# Side-chain changes in a minibinder against a PqqD family protein

The target is a PqqD family protein from Bacteroidota.

Target sequence: MDFKIIFLPVGYDIKDVNNDNTDINVVLPNNKVYFGTLFTQKNIQVLMEKDEQIFFWSTDMVIVKDLSKSTIHKAIQELFDTNYLTHAFSEIGNISEVFAMYKSFEAVPYIDLSIV

Starting binder: MFSLFSSSSGSMSRDELLAEYRRQKVYLERMMSKFAAYVARYADEGEPIDDDVLEFSLQMIANAKERLRRMEEALQ

Here is the predicted structure of the unmutated complex.
Amino acid sequence: MDFKIIFLPVGYDIKDVNNDNTDINVVLPNNKVYFGTLFTQKNIQVLMEKDEQIFFWSTDMVIVKDLSKSTIHKAIQELFDTNYLTHAFSEIGNISEVFAMYKSFEAVPYIDLSIV
Amino acid sequence: MFSLFSSSSGSMSRDELLAEYRRQKVYLERMMSKFAAYVARYADEGEPIDDDVLEFSLQMIANAKERLRRMEEALQ
Repeated sequence: MDFKIIFLPVGYDIKDVNNDNTDINVVLPNNKVYFGTLFTQKNIQVLMEKDEQIFFWSTDMVIVKDLSKSTIHKAIQELFDTNYLTHAFSEIGNISEVFAMYKSFEAVPYIDLSIV
Repeated sequence: MFSLFSSSSGSMSRDELLAEYRRQKVYLERMMSKFAAYVARYADEGEPIDDDVLEFSLQMIANAKERLRRMEEALQ
């Protein structure tokens, strides 16, 4: 298993897979946790219009076709396979530091986790 | 001189520590925002908050706050 995805703190809670953003934690077998945000193109447009912005920016941003679990998994898998995951997202710590209740990658529940 | 002083002599530069601090602050702020939205939604819908989600979320937030506190102390 190459990675595990955790939607924290509240789990997968997407209102509209075509118009939303979500923060994710990607956990790797080396016990490191990466953090980033997935946006749909529609959501970026909505957010820019809301504040009449002339540009959009975010740290650790990846733009996805939609926020379905299938699309998210495929996007992270491709970033992992191409060695770009650690450049697209920020390392925020080791599993035991970030989650406390999990000591290692093996102890982290699989990627289709709701919180708990 | 405790061994704690020795263990605190890690090789992270001040610039590296500041960058790490900013990353952890963004992470904490996003977790708190998502948690607040979660609580507000369940309150509005009248459904009880899942105790396991609540406990896990609060532990995650507490861990991130403690990491930031330690970094702030090191940056003093």

All structures and binding outcomes here are predictions from modeled interfaces, not measurements.

(1) R41F with R67F is predicted to diminish binding relative to the starting binder, which remains the parent sequence. R41 forms a salt bridge with target D13, and R67 hydrogen-bonds to the backbone of target E97. Phenylalanine can do neither, and the mutant cannot be placed reliably.

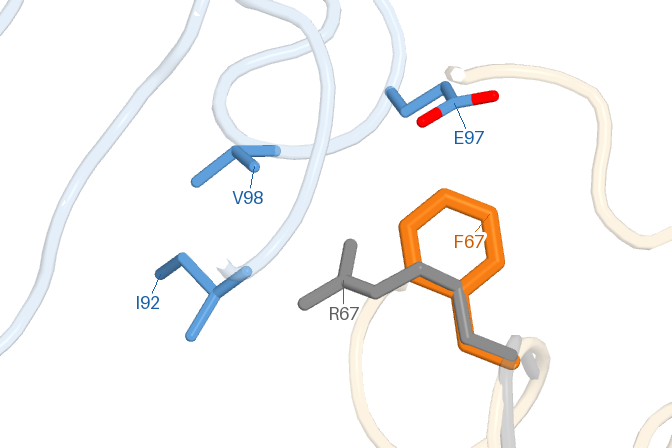
R67F is overlaid on the earlier pose near target I92, E97 and V98, with the old side chain gray, the new one orange and target residues blue. In every panel, a dashed line is a polar contact in that particular model; the text follows the consensus of the predictions, so the two can differ.

(2) S8R with K34R is predicted to boost binding greatly, and this mutant becomes the parent sequence. In helix 1, K34 only packs against target P9. Arginine, with more hydrogen-bond donors, keeps that contact, packs against target T22 and D23, hydrogen-bonds to N21 and forms a salt bridge with D23. Loop position 8 has no stable contact before or after, so R34 is the likelier contributor, though it is not tested alone.

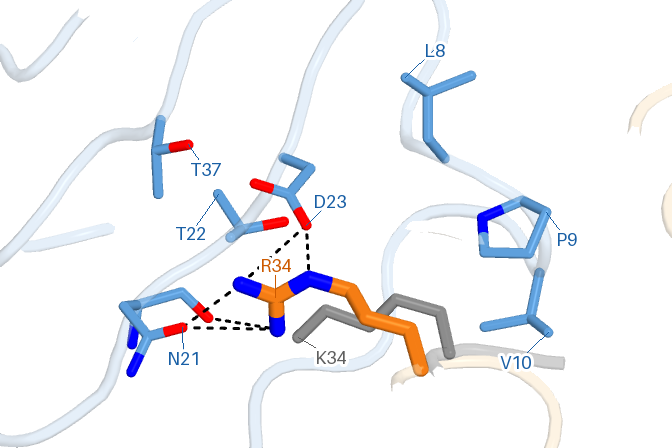
K34R is shown with target P9, N21, T22 and D23.

(3) M1G with L58E is predicted to be harmless but brings no gain, and is not kept. The terminal M1 gives up a backbone hydrogen bond to target E97, apparently a dispensable one. Position 58 in helix 2 makes no lasting contact as either residue.

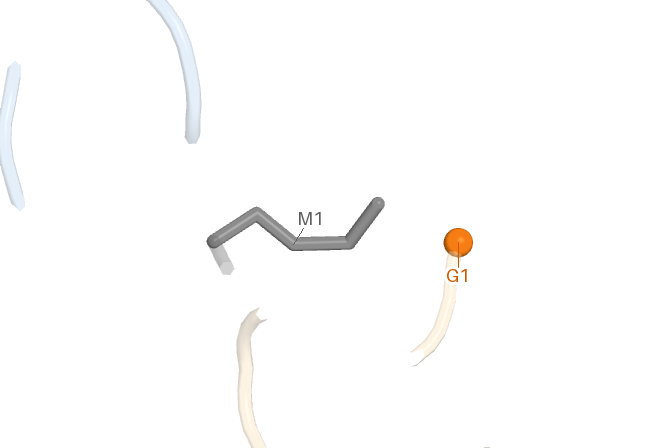
M1G is shown with the old binder overlaid on the new pose and no target residue nearby.

(4) Y38D with N63R is predicted to be very harmful. D38 still touches target V10 but replaces an aromatic ring with a negative charge near target D13, where repulsion is plausible. In helix 2, R63 shifts the asparagine's backbone hydrogen bonds from target E97 and V98 to S96 and E97. Binder R30 also loses its salt bridge with target D23.

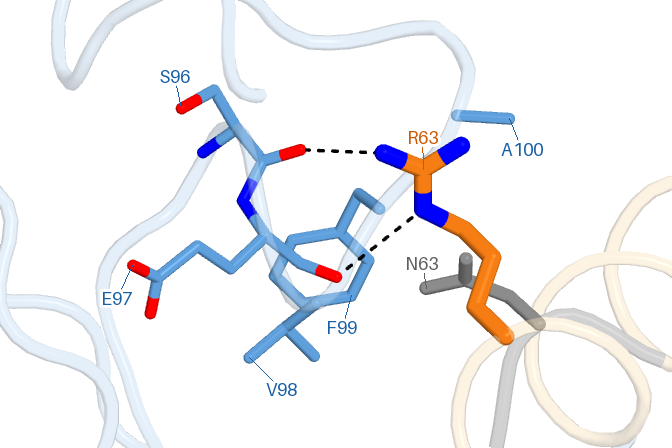
N63R is shown with target residues S96 through A100.

(5) For F5M with M31L, the prediction is sharply diminished binding. Loop position 5 stays clear of the target. M31 in helix 1 lies against target L8 and P9, whereas the shorter, branched leucine reaches only P9, and binder Y27 stops packing against target N25. Methionine's reach may matter here.

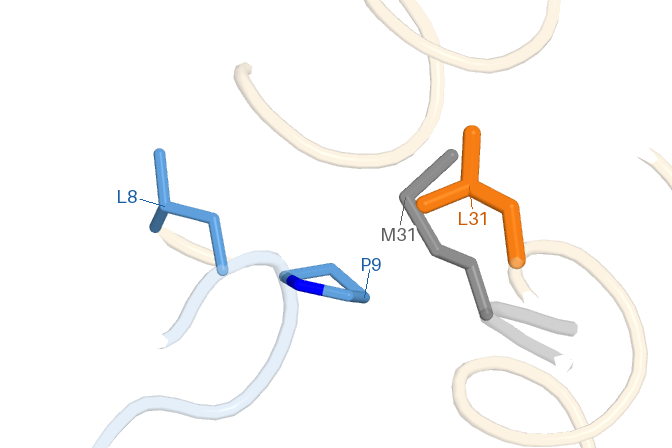
M31L is shown with target L8 and P9.

(6) R23F with F35L, both in helix 1, is predicted to diminish binding severely. Where arginine grazes target S90 and E91, phenylalanine packs against target F35, S90 and I92. Binder position 35 loses its faint contact with target V10. Binder Y27 and R30 lose packing on target N25 and F35, respectively, so the added ring may displace useful neighbors.

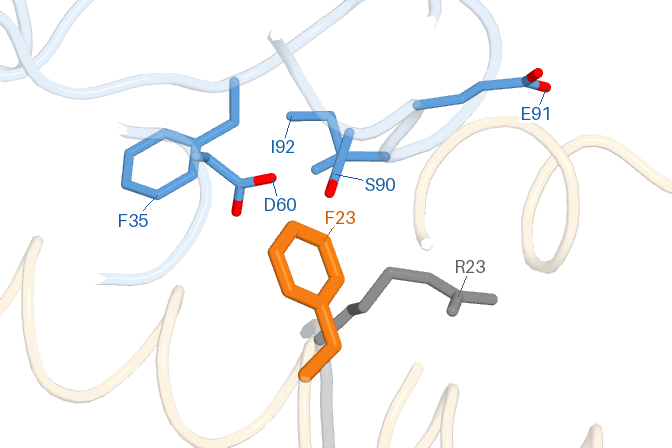
R23F is shown with target F35, S90, E91 and I92.

(7) Y27M with R41K is predicted to be highly harmful. Y27 in helix 1 packs among target L8, N25, F35 and I92 and hydrogen-bonds to N25. Methionine lacks both its ring and its hydroxyl, while lysine at least preserves the charge that pairs with target D13. No dependable binding pose emerges.

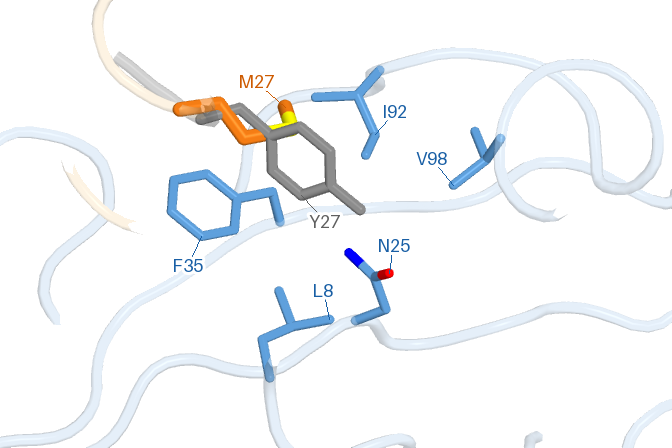
Y27M is overlaid on the earlier pose among target L8, N25, F35, I92 and V98.

(8) A steep fall in binding is predicted for Q24Y with S57E. Tyrosine retains the hydrogen bond to the target I92 backbone and adds packing there. In helix 2, S57 hydrogen-bonds to the backbone of target P9, but the larger, charged glutamate rests on V10 instead. Binder Y27 loses target L8 and N25, suggesting a disturbed fit.

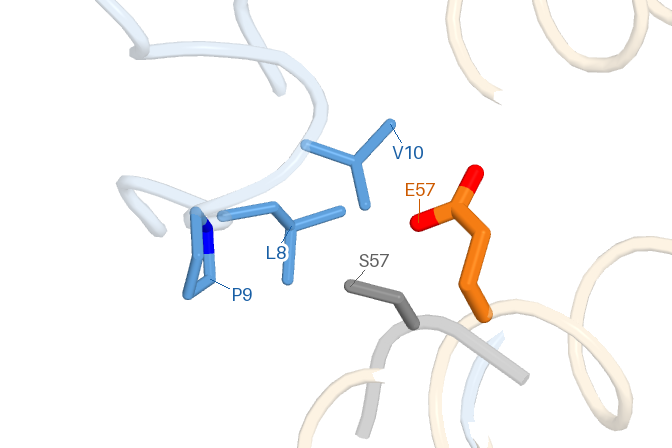
S57E is shown with target L8, P9 and V10.

(9) Y27M with R34Q is predicted to diminish binding greatly. Besides the loss of the tyrosine, neutral glutamine cannot sustain the salt bridge to target D23. The binder's placement is again uncertain. Both mutants carrying Y27M behave this way, which implicates Y27 without isolating it.

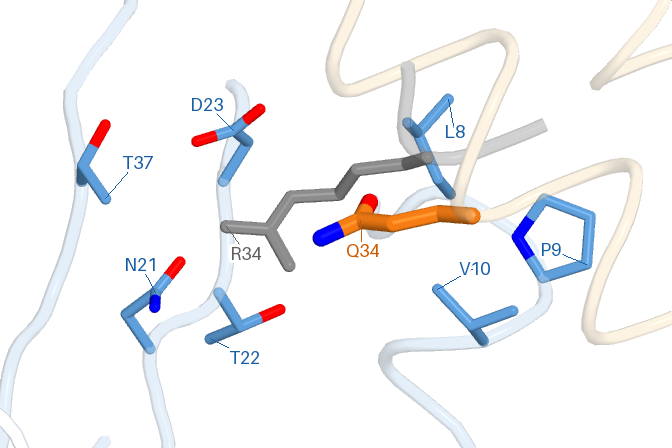
R34Q is shown with target P9, N21, T22 and D23.

(10) V26T with F56Y is predicted to be harmful. Position 26 in helix 1 makes only marginal contact either way. F56 in helix 2 packs against target I6, F99, M101 and Y102, while tyrosine keeps only M101. Its hydroxyl may suit this largely nonpolar patch poorly.

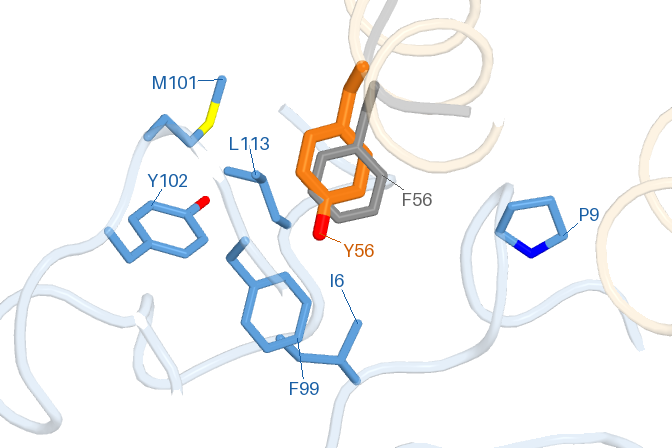
F56Y is shown with target I6, F99, M101 and Y102.

(11) F35W with R41F is predicted to weaken binding substantially. Tryptophan packs more fully on target P9 and V10, but binder M31 loses P9. F41 touches target K15 and escapes the arginine's like-charge pairing with it, yet forfeits the D13 salt bridge. The extra packing seems not to cover these losses.

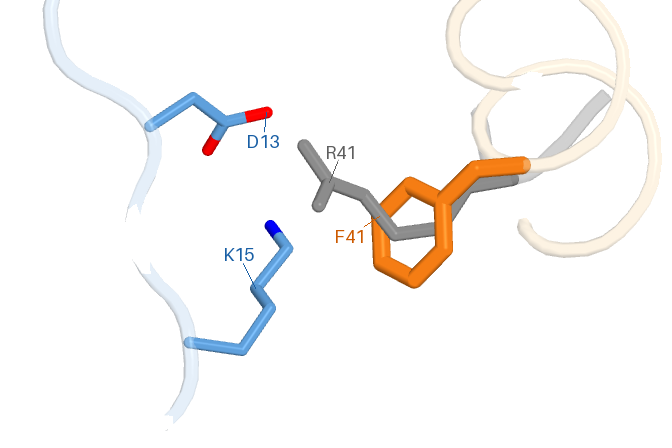
R41F is shown with target D13 and K15.

(12) R23A with Q24N is predicted to be helpful, and this mutant becomes the parent sequence. Alanine, like arginine, only brushes the target strand around S90. The shorter asparagine keeps the hydrogen bond to the target I92 backbone and packs against I92, as binder E20 now does too. Smaller residues may let helix 1 settle closer. The contacts explain the gain only partly, since binder R30 and S57 each lose a hydrogen bond and E20 approaches the target's acidic E91 and E97.

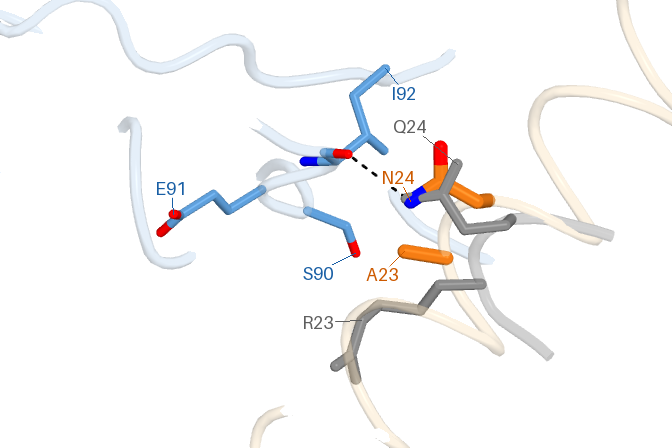
R23A and Q24N are shown with target S90, E91 and I92.

(13) R8L with R30Y is predicted to be very harmful. In the current parent sequence, R8 forms a salt bridge with target E97, while R30 in helix 1 forms one with target D23 and packs against target F35. Both positive charges disappear, and the mutant has no well-defined pose.

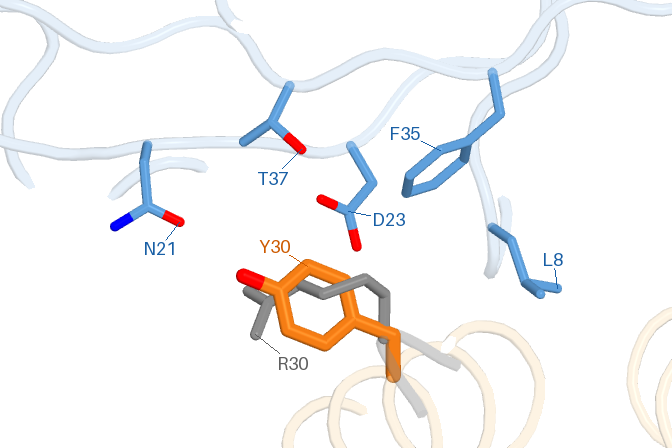
R30Y is shown with target D23, F35 and T37.

(14) F5M with A37Q is predicted to leave binding about unchanged and is not kept. Neither the loop position nor position 37 in helix 1 engages the target consistently. This tolerance of F5M points to M31L as the likelier liability in mutant 5.

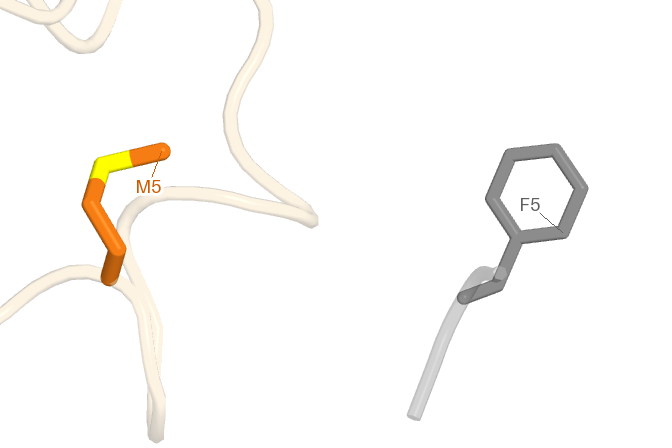
F5M is shown with the old binder overlaid on the new pose and no target residue nearby.

(15) F5M with S6R is predicted to be neutral, so the parent sequence stands. Both loop positions lack a persistent contact before and after, and the added charge finds no stable partner.

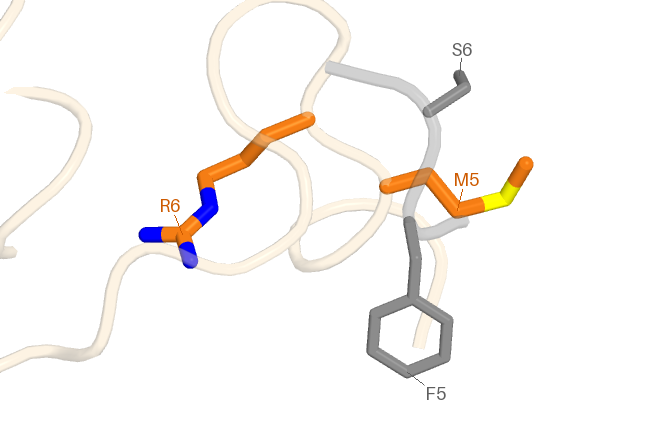
S6R and F5M are shown with the old binder overlaid on the new pose and no target residue nearby.

(16) L4E with F5M is predicted to be harmless, with no gain, and is not adopted. Both positions previously lack stable contacts. E4 now skims target S96 and E97, and M5 packs against E97, but these loop contacts appear to count for little.

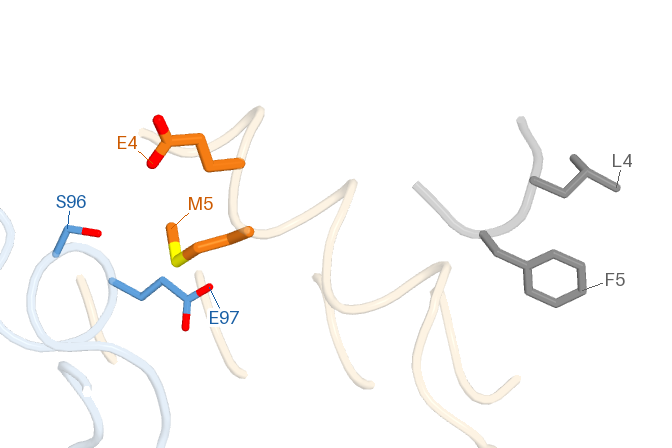
L4E and F5M are shown near target S96 and E97, with the old binder overlaid on the new pose.

(17) V53Y with S57Y, both in helix 2, is predicted to diminish binding strongly. V53 packs against target V10, whereas Y53 merely grazes G11. Y57 packs on target P9, which serine only brushes, but binder M31 loses P9, and binder R34 and Y38 lose V10. Two large rings probably crowd this target loop.

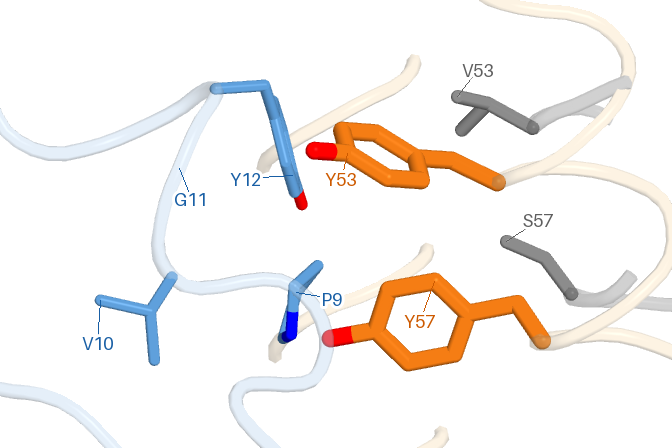
V53Y and S57Y are shown with target P9, V10, G11 and Y12.

The best design is mutant 12, which carries S8R, R23A, Q24N and K34R. It has a confidently modeled interface and is predicted to bind far better than the starting binder.

Final binder: MFSLFSSRSGSMSRDELLAEYRANKVYLERMMSRFAAYVARYADEGEPIDDDVLEFSLQMIANAKERLRRMEEALQ

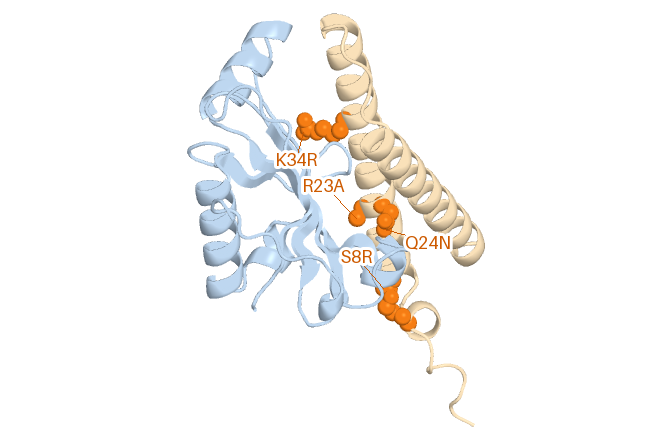
The final complex shows the target in pale blue, the binder in pale orange and side chains that differ from the start as orange spheres.

Because the changes come in pairs, preferences at single positions are inferences. The predictions favor arginines facing the target's acidic residues: binder R30 and R34 at D23, R41 at D13, and R67 and perhaps R8 at E97. They favor tyrosine at binder position 27, packed among target L8, F35 and I92 and hydrogen-bonded to N25. Binder M31, Y38, V53, F56 and M60 supply nonpolar packing against the target's L8–V10 and F99–M101 loops, while N24 and N63 offer compact amides to the target backbone.

The predictions disfavor bulky residues at binder positions 23, 24, 53 and 57, an acid near target D13, and the loss of salt bridges. New contacts are no advantage in these mutants when Y27 or M31 loses its own. Binder positions 1, 4–6, 37 and 58 appear tolerant of the changes tried, with no predicted gain.